Side-chain replacements in a minibinder against the WASL WH1 domain

A tryptophan, the largest of the aromatic residues, marked the binding site on the WH1 domain of human actin nucleation-promoting factor WASL. It shared a surface of strands with a tyrosine and a phenylalanine, while a nearby loop carried a proline, an arginine and another tyrosine. Every structure and change in binding described here was computed, not measured.

Target sequence: LGKKCVTMSSAVVQLYAADRNCMWSKKCSGVACLVKDNPQRSYFLRIFDIKDGKLLWEQELYNNFVYNSPRGYFHTFAGDTCQVALNFANEEEAKKFRKAVTDLLGRR

Starting 77-residue minibinder: LSARLRGKSRAEIAAILAEELERIVRRLRRRGLRGEAEELRRRARNAFELAREMPDLFDFAVVVLEDLVEEFERILQ

Folding the sequences together gives this model.
Amino acid sequence: LGKKCVTMSSAVVQLYAADRNCMWSKKCSGVACLVKDNPQRSYFLRIFDIKDGKLLWEQELYNNFVYNSPRGYFHTFAGDTCQVALNFANEEEAKKFRKAVTDLLGRR
Amino acid sequence: LSARLRGKSRAEIAAILAEELERIVRRLRRRGLRGEAEELRRRARNAFELAREMPDLFDFAVVVLEDLVEEFERILQ
């Protein structure tokens, strides 16, 4: 079947971002998906609302993207405009999600 | 809750948050919401670990803990 985007891994997260003063705030929560976007020929981290499936936030995996995992349940990276943190509700889901992201980044 | 944390030391902030979260856990248990109580305890423990072991993430951990208080108090209302 002709899917335009392919989800490679997903997990429930809360997303936090730091403002210019290094003040953290929650930006959204939902299902984070590692997505191969065939029309854009790129990969994205996308967060969808659990209730209605609406796209809440996205981040392209740009060249030289670094995915940090200070703890199994907390992952961080530099987003387009600010530092981003993913807080995972389930550590096993987080581990699988991290592996999917890091495997992808290692193959590029 | 944010107002109560203003001007406090890190140790005082951690103590205040721990007390509030334990109170919420007890309230959840009294209402028979055992699953929610254990989830809250687990998520709070993780955030406190981050606050204790990674000083650069203390402020982040506080934000997470404040979010937990708000989320689970809503369940109790």

In the starting model, F60, V63, V64 and D67 on the binder's third helix gathered around target Y16, with F60 also reaching target W24, F74 and A85. On the second helix, binder N46 and E49 hydrogen-bonded to target Y73, and binder E49 and E53 formed salt bridges with target R71. Each candidate was made from, and compared with, the best design so far, called the working design.

With E49->F + L50->V, computed binding went down. Binder E49 had engaged target R71 and Y73, and its neighbour L50 had rested against target F74. Phenylalanine could not supply the charge and valine had less reach, so either might have been responsible. The candidate could not be placed reliably, leaving its contacts unknown.

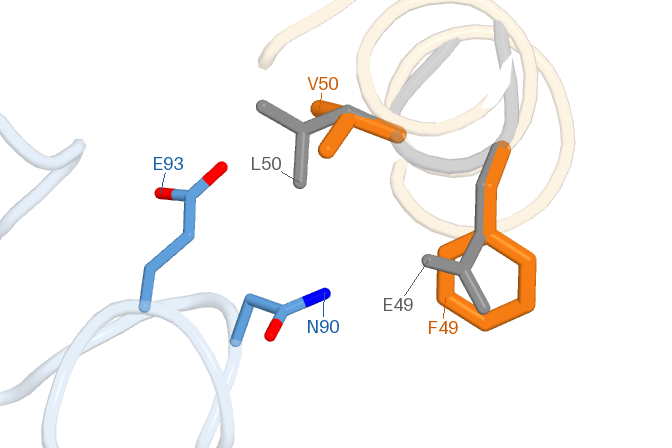
E49->F + L50->V near target N90 and E93, with the old binder laid onto the new pose, old side chains in gray, new ones in orange and target residues in blue. Here and below, any dashes link polar atoms that lie close in one sampled model; the text goes by what most predictions agree on, which may be fewer bonds.

N46->Y + F60->L weakened the modelled interaction. Binder N46 had lain against target Y73 and made a backbone hydrogen bond with it, while binder F60 had sat among the aromatic residues of the target's strands. No dependable pose emerged, and the added bulk at 46 could not be separated from the loss of the ring at 60.

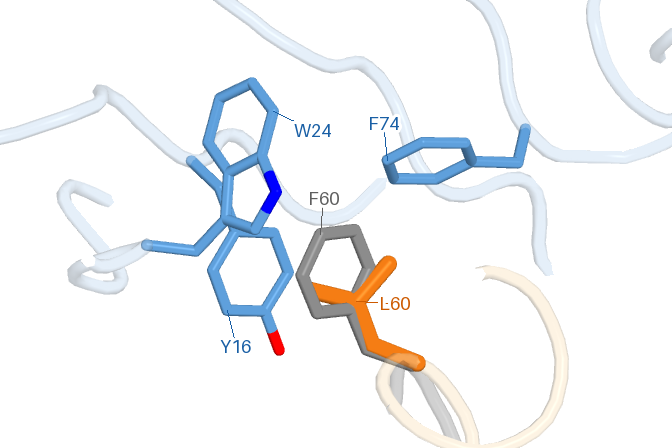
F60->L with target Y16, W24 and F74, the old binder overlaid on the new pose.

L1->M left computed binding about the same. Neither side chain at the binder's N terminus kept any steady contact with the target. Binder R43 gained a contact with target A89, without evident benefit, and the replacement was not kept.

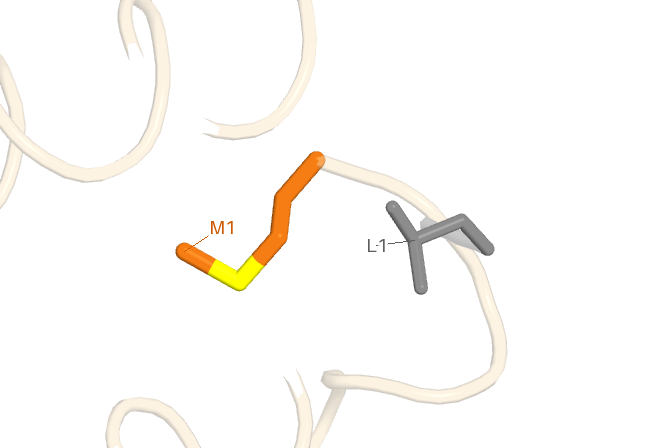
L1->M, with the old binder overlaid on the new pose and no target residue near enough to draw.

The modelled interaction got weaker with E49->M. Methionine roughly preserved the length of this second-helix side chain but lacked the carboxylate that had paired with target R71 and hydrogen-bonded to target Y73. Although the new pose was uncertain, this single replacement suggested that those polar contacts mattered.

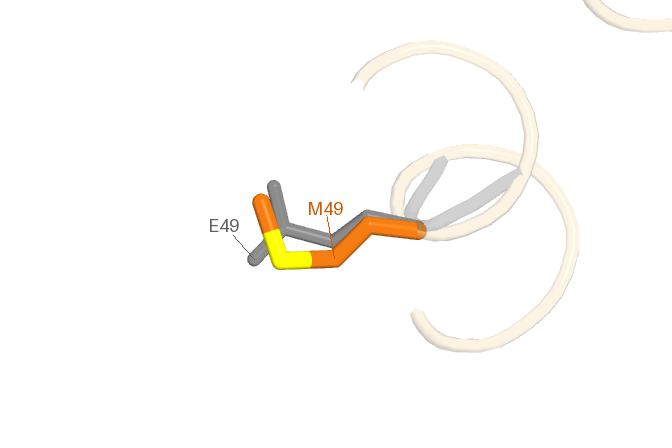
E49->M, with the old binder superposed on the new pose and no target residue in drawing range.

After M54->Y, computed binding fell. Binder M54, in the loop between the second and third helices, had leaned on target P70. A rigid ring may have fitted there less easily than a flexible chain, but no trustworthy pose was available to confirm this. The starting sequence remained the working design.

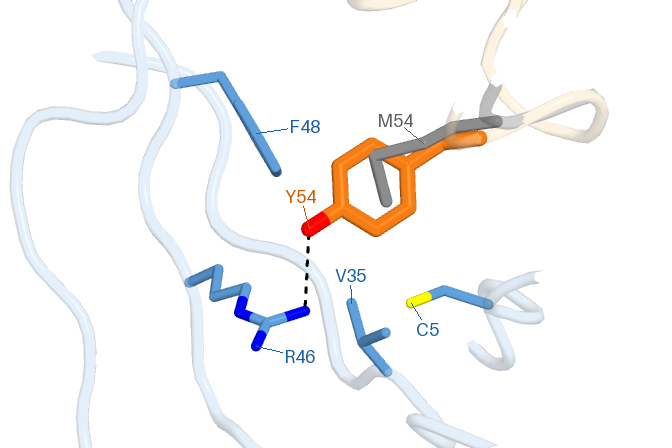
M54->Y with target C5, V35, R46 and F48, the old binder overlaid on the new pose.

F60->I made the modelled interaction much stronger. On the third helix, isoleucine retained the contacts with target Y16, W24 and F74 and gave up the one with A85. In the binder's loop, L57 took over from M54 against target P70. A compact, beta-branched side chain plausibly let the helix settle better against the target's rings, even though it reached less of the surface. This candidate became the working design.

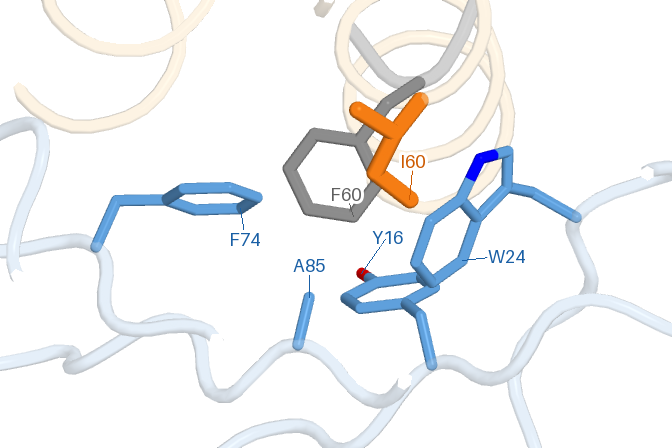
F60->I with target Y16, W24, F74 and A85.

Computed binding went up with I24->V + V25->E, and both replacements were carried forward. These positions lay on the binder's first helix and had no lasting contact with the target before or after, so the contacts did not explain the gain. An indirect effect on the binder's fold was possible.

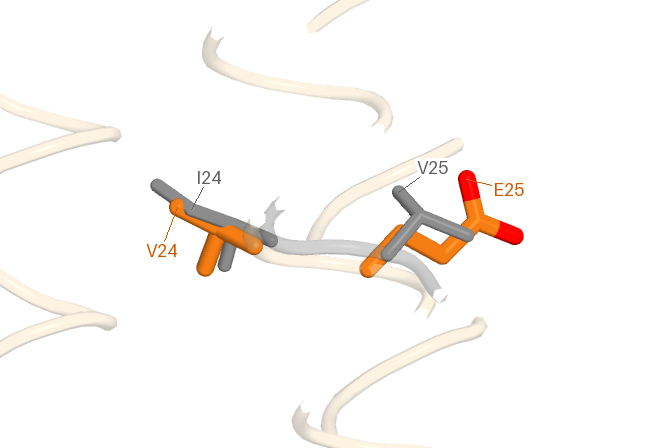
I24->V + V25->E, with no target residue close enough to be shown.

E53->D made no appreciable difference to the modelled interaction. Aspartate, shorter by a methylene group, preserved the salt bridge from the second helix to target R71, suggesting that either acid could serve in this setting. The working design kept E53.

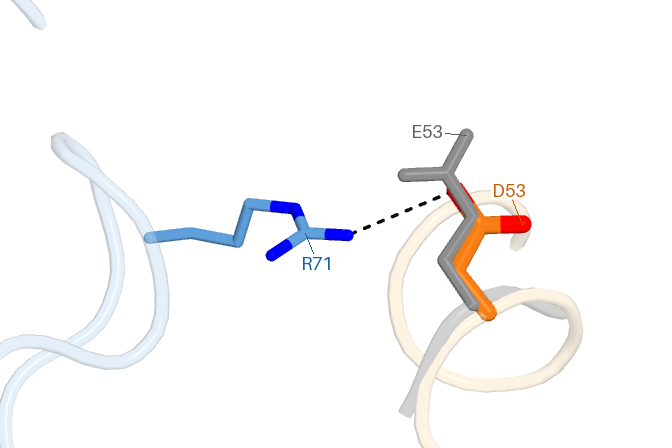
E53->D beside target R71.

For R43->H + N46->M + I60->Y, computed binding dropped sharply. Binder R43 had only grazed target Q14 and A89, whereas binder N46 had engaged target Y73 and binder I60 had nestled among target Y16, W24 and F74. A large ring at 60 was a plausible cause, given the earlier advantage of isoleucine over phenylalanine. However, the replacements came together and the pose was unreliable, so none could be singled out.

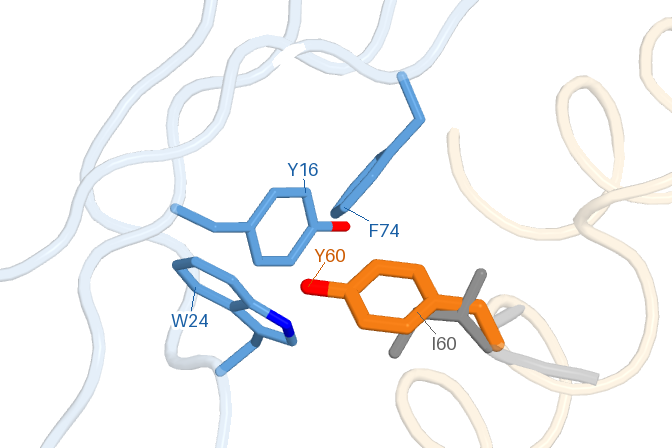
I60->Y with target Y16, W24 and F74, the old binder superposed on the new pose.

The modelled interaction became much weaker with I60->F + V63->A. Both third-helix residues had touched target Y16 and W24, and the candidate had no well-defined placement. Restoring phenylalanine probably undid the earlier gain, while trimming valine to alanine may have removed useful nonpolar surface.

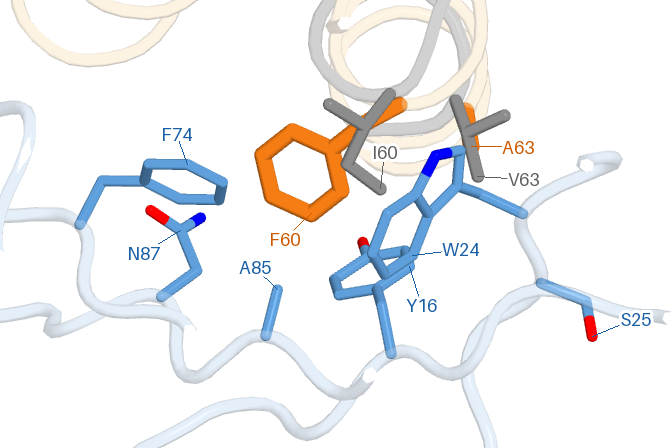
I60->F + V63->A with target Y16, W24, S25, F74, A85 and N87.

K8->L + L33->R + I60->F sent computed binding far down. Binder loop positions 8 and 33 had no steady target contact in either form. Binder F60 again reached target A85, and binder R43 and D67 gained hydrogen bonds to target Q14, but binder M54, L57 and D67 lost their packing against target R71, P70 and K26, respectively. The phenylalanine was the likeliest cause, perhaps by shifting how the binder sat, although the loop replacements could have contributed. The added hydrogen bonds evidently did not compensate.

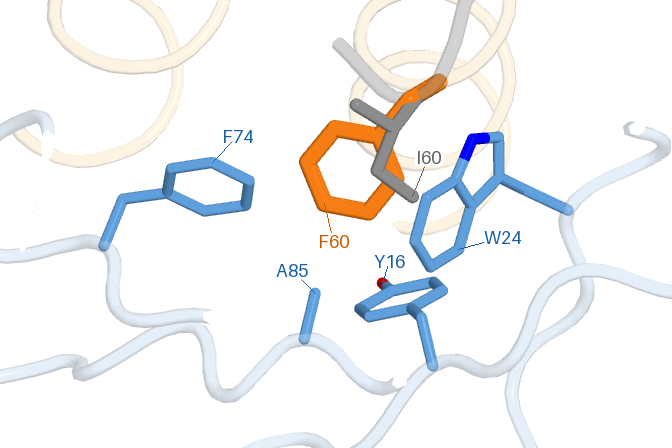
I60->F with target Y16, W24, F74 and A85.

With L21->A + D59->Q + E71->M, the modelled interaction got slightly stronger. None of the original residues had consistently touched the target, nor did the new A21 on the first helix. On the third helix, Q59 now lay against target M23 and W24 and hydrogen-bonded to the W24 backbone, while binder M71 met target Q14. Binder R43 and D67 also gained hydrogen bonds to Q14, and binder V63 lost contact with W24. Exchanging acids for neutral, flexible side chains may have helped extend the interface, but no replacement was tested alone. All three entered the working design.

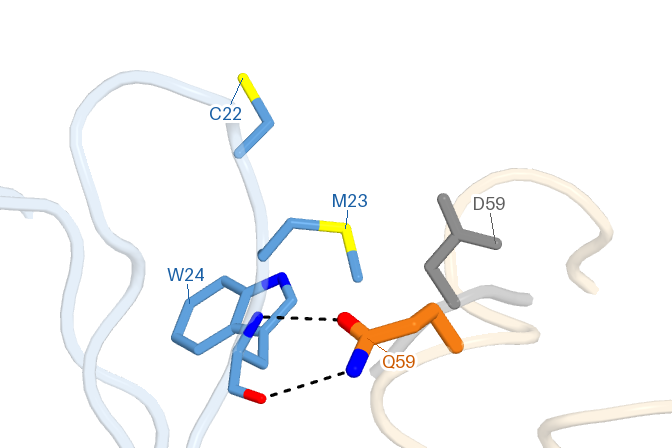
D59->Q with target C22, M23 and W24.

A large fall in computed binding followed R43->L + L50->V + L57->R. Binder R43 had hydrogen-bonded to target Q14 and touched target A89, while L50 on the second helix and L57 in the following loop had both covered target F74. The candidate removed a hydrogen-bond donor, shortened one leucine and put a charge in place of the other. Any of these could have hurt, and the pose was too uncertain to distinguish them.

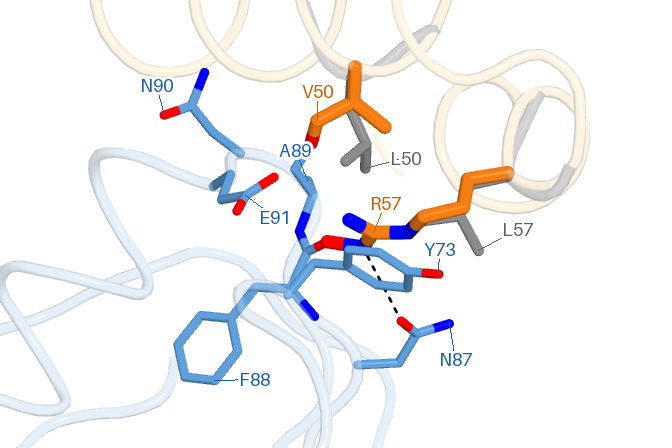
L50->V + L57->R with target Y73, N87, F88, A89, N90 and E91, the old binder overlaid on the new pose.

K8->M + E53->D gave a weaker modelled interaction. Binder loop position 8 still had no steady target contact, and binder D53 kept the salt bridge to target R71. However, binder E49, a helical turn away, lost its own bridge to R71 along with its hydrogen bond and packing with target Y73. That loss offered a likely explanation. Because E53->D alone had been neutral in an earlier working design, the trigger could have been M8, the changed background or their combination.

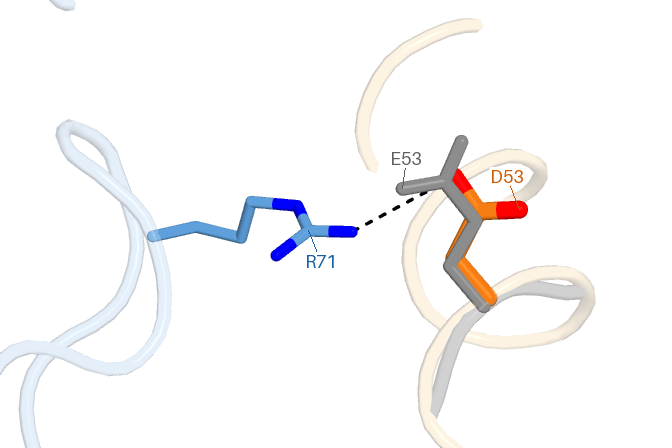
E53->D next to target R71.

The best design overall carried L21->A + I24->V + V25->E + D59->Q + F60->I + E71->M. Its computed binding was far above that of the start, and its interface was predicted with confidence.

Final sequence: LSARLRGKSRAEIAAILAEEAERVERRLRRRGLRGEAEELRRRARNAFELAREMPDLFQIAVVVLEDLVEMFERILQ

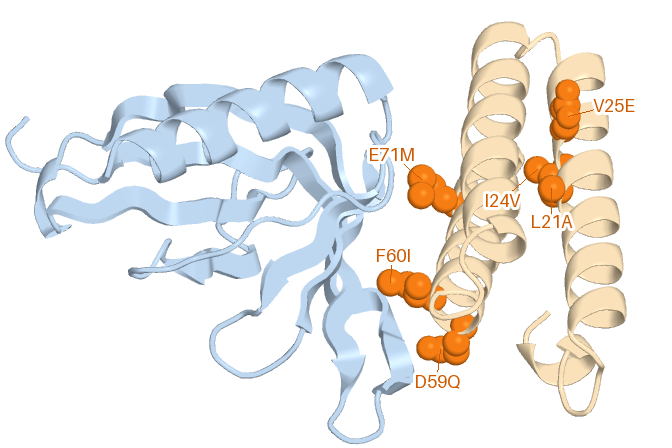
The whole final complex, with the target in pale blue, the binder in pale orange and side chains that differ from the start as orange spheres.

Taken together, the predictions favored a compact, branched nonpolar residue at binder position 60, facing target Y16, W24 and F74; isoleucine there was the only gain traced to a single replacement. Around it, the best model had binder V63 and V64 on target Y16, leucines at binder positions 50 and 57 on target F74, and a flexible methionine at binder position 54 on target P70 and R71. They also favored glutamate at binder position 49 for target R71 and Y73, supported by an acid at 53, where glutamate was the safer choice.

At the edges, the favored design used binder Q59 against target M23 and W24, binder R43 and M71 against target Q14, binder D67 for polar contacts with target Q14, Y16 and K26, and binder R42 for the backbone of target A89, although none of these was tested individually. The predictions argued against aromatic rings at binder positions 60 and 54 and a nonpolar residue at 49. Less certainly, because the evidence came from combined replacements, they also argued against enlarging binder N46, shrinking L50 or V63, or placing a charge at 57.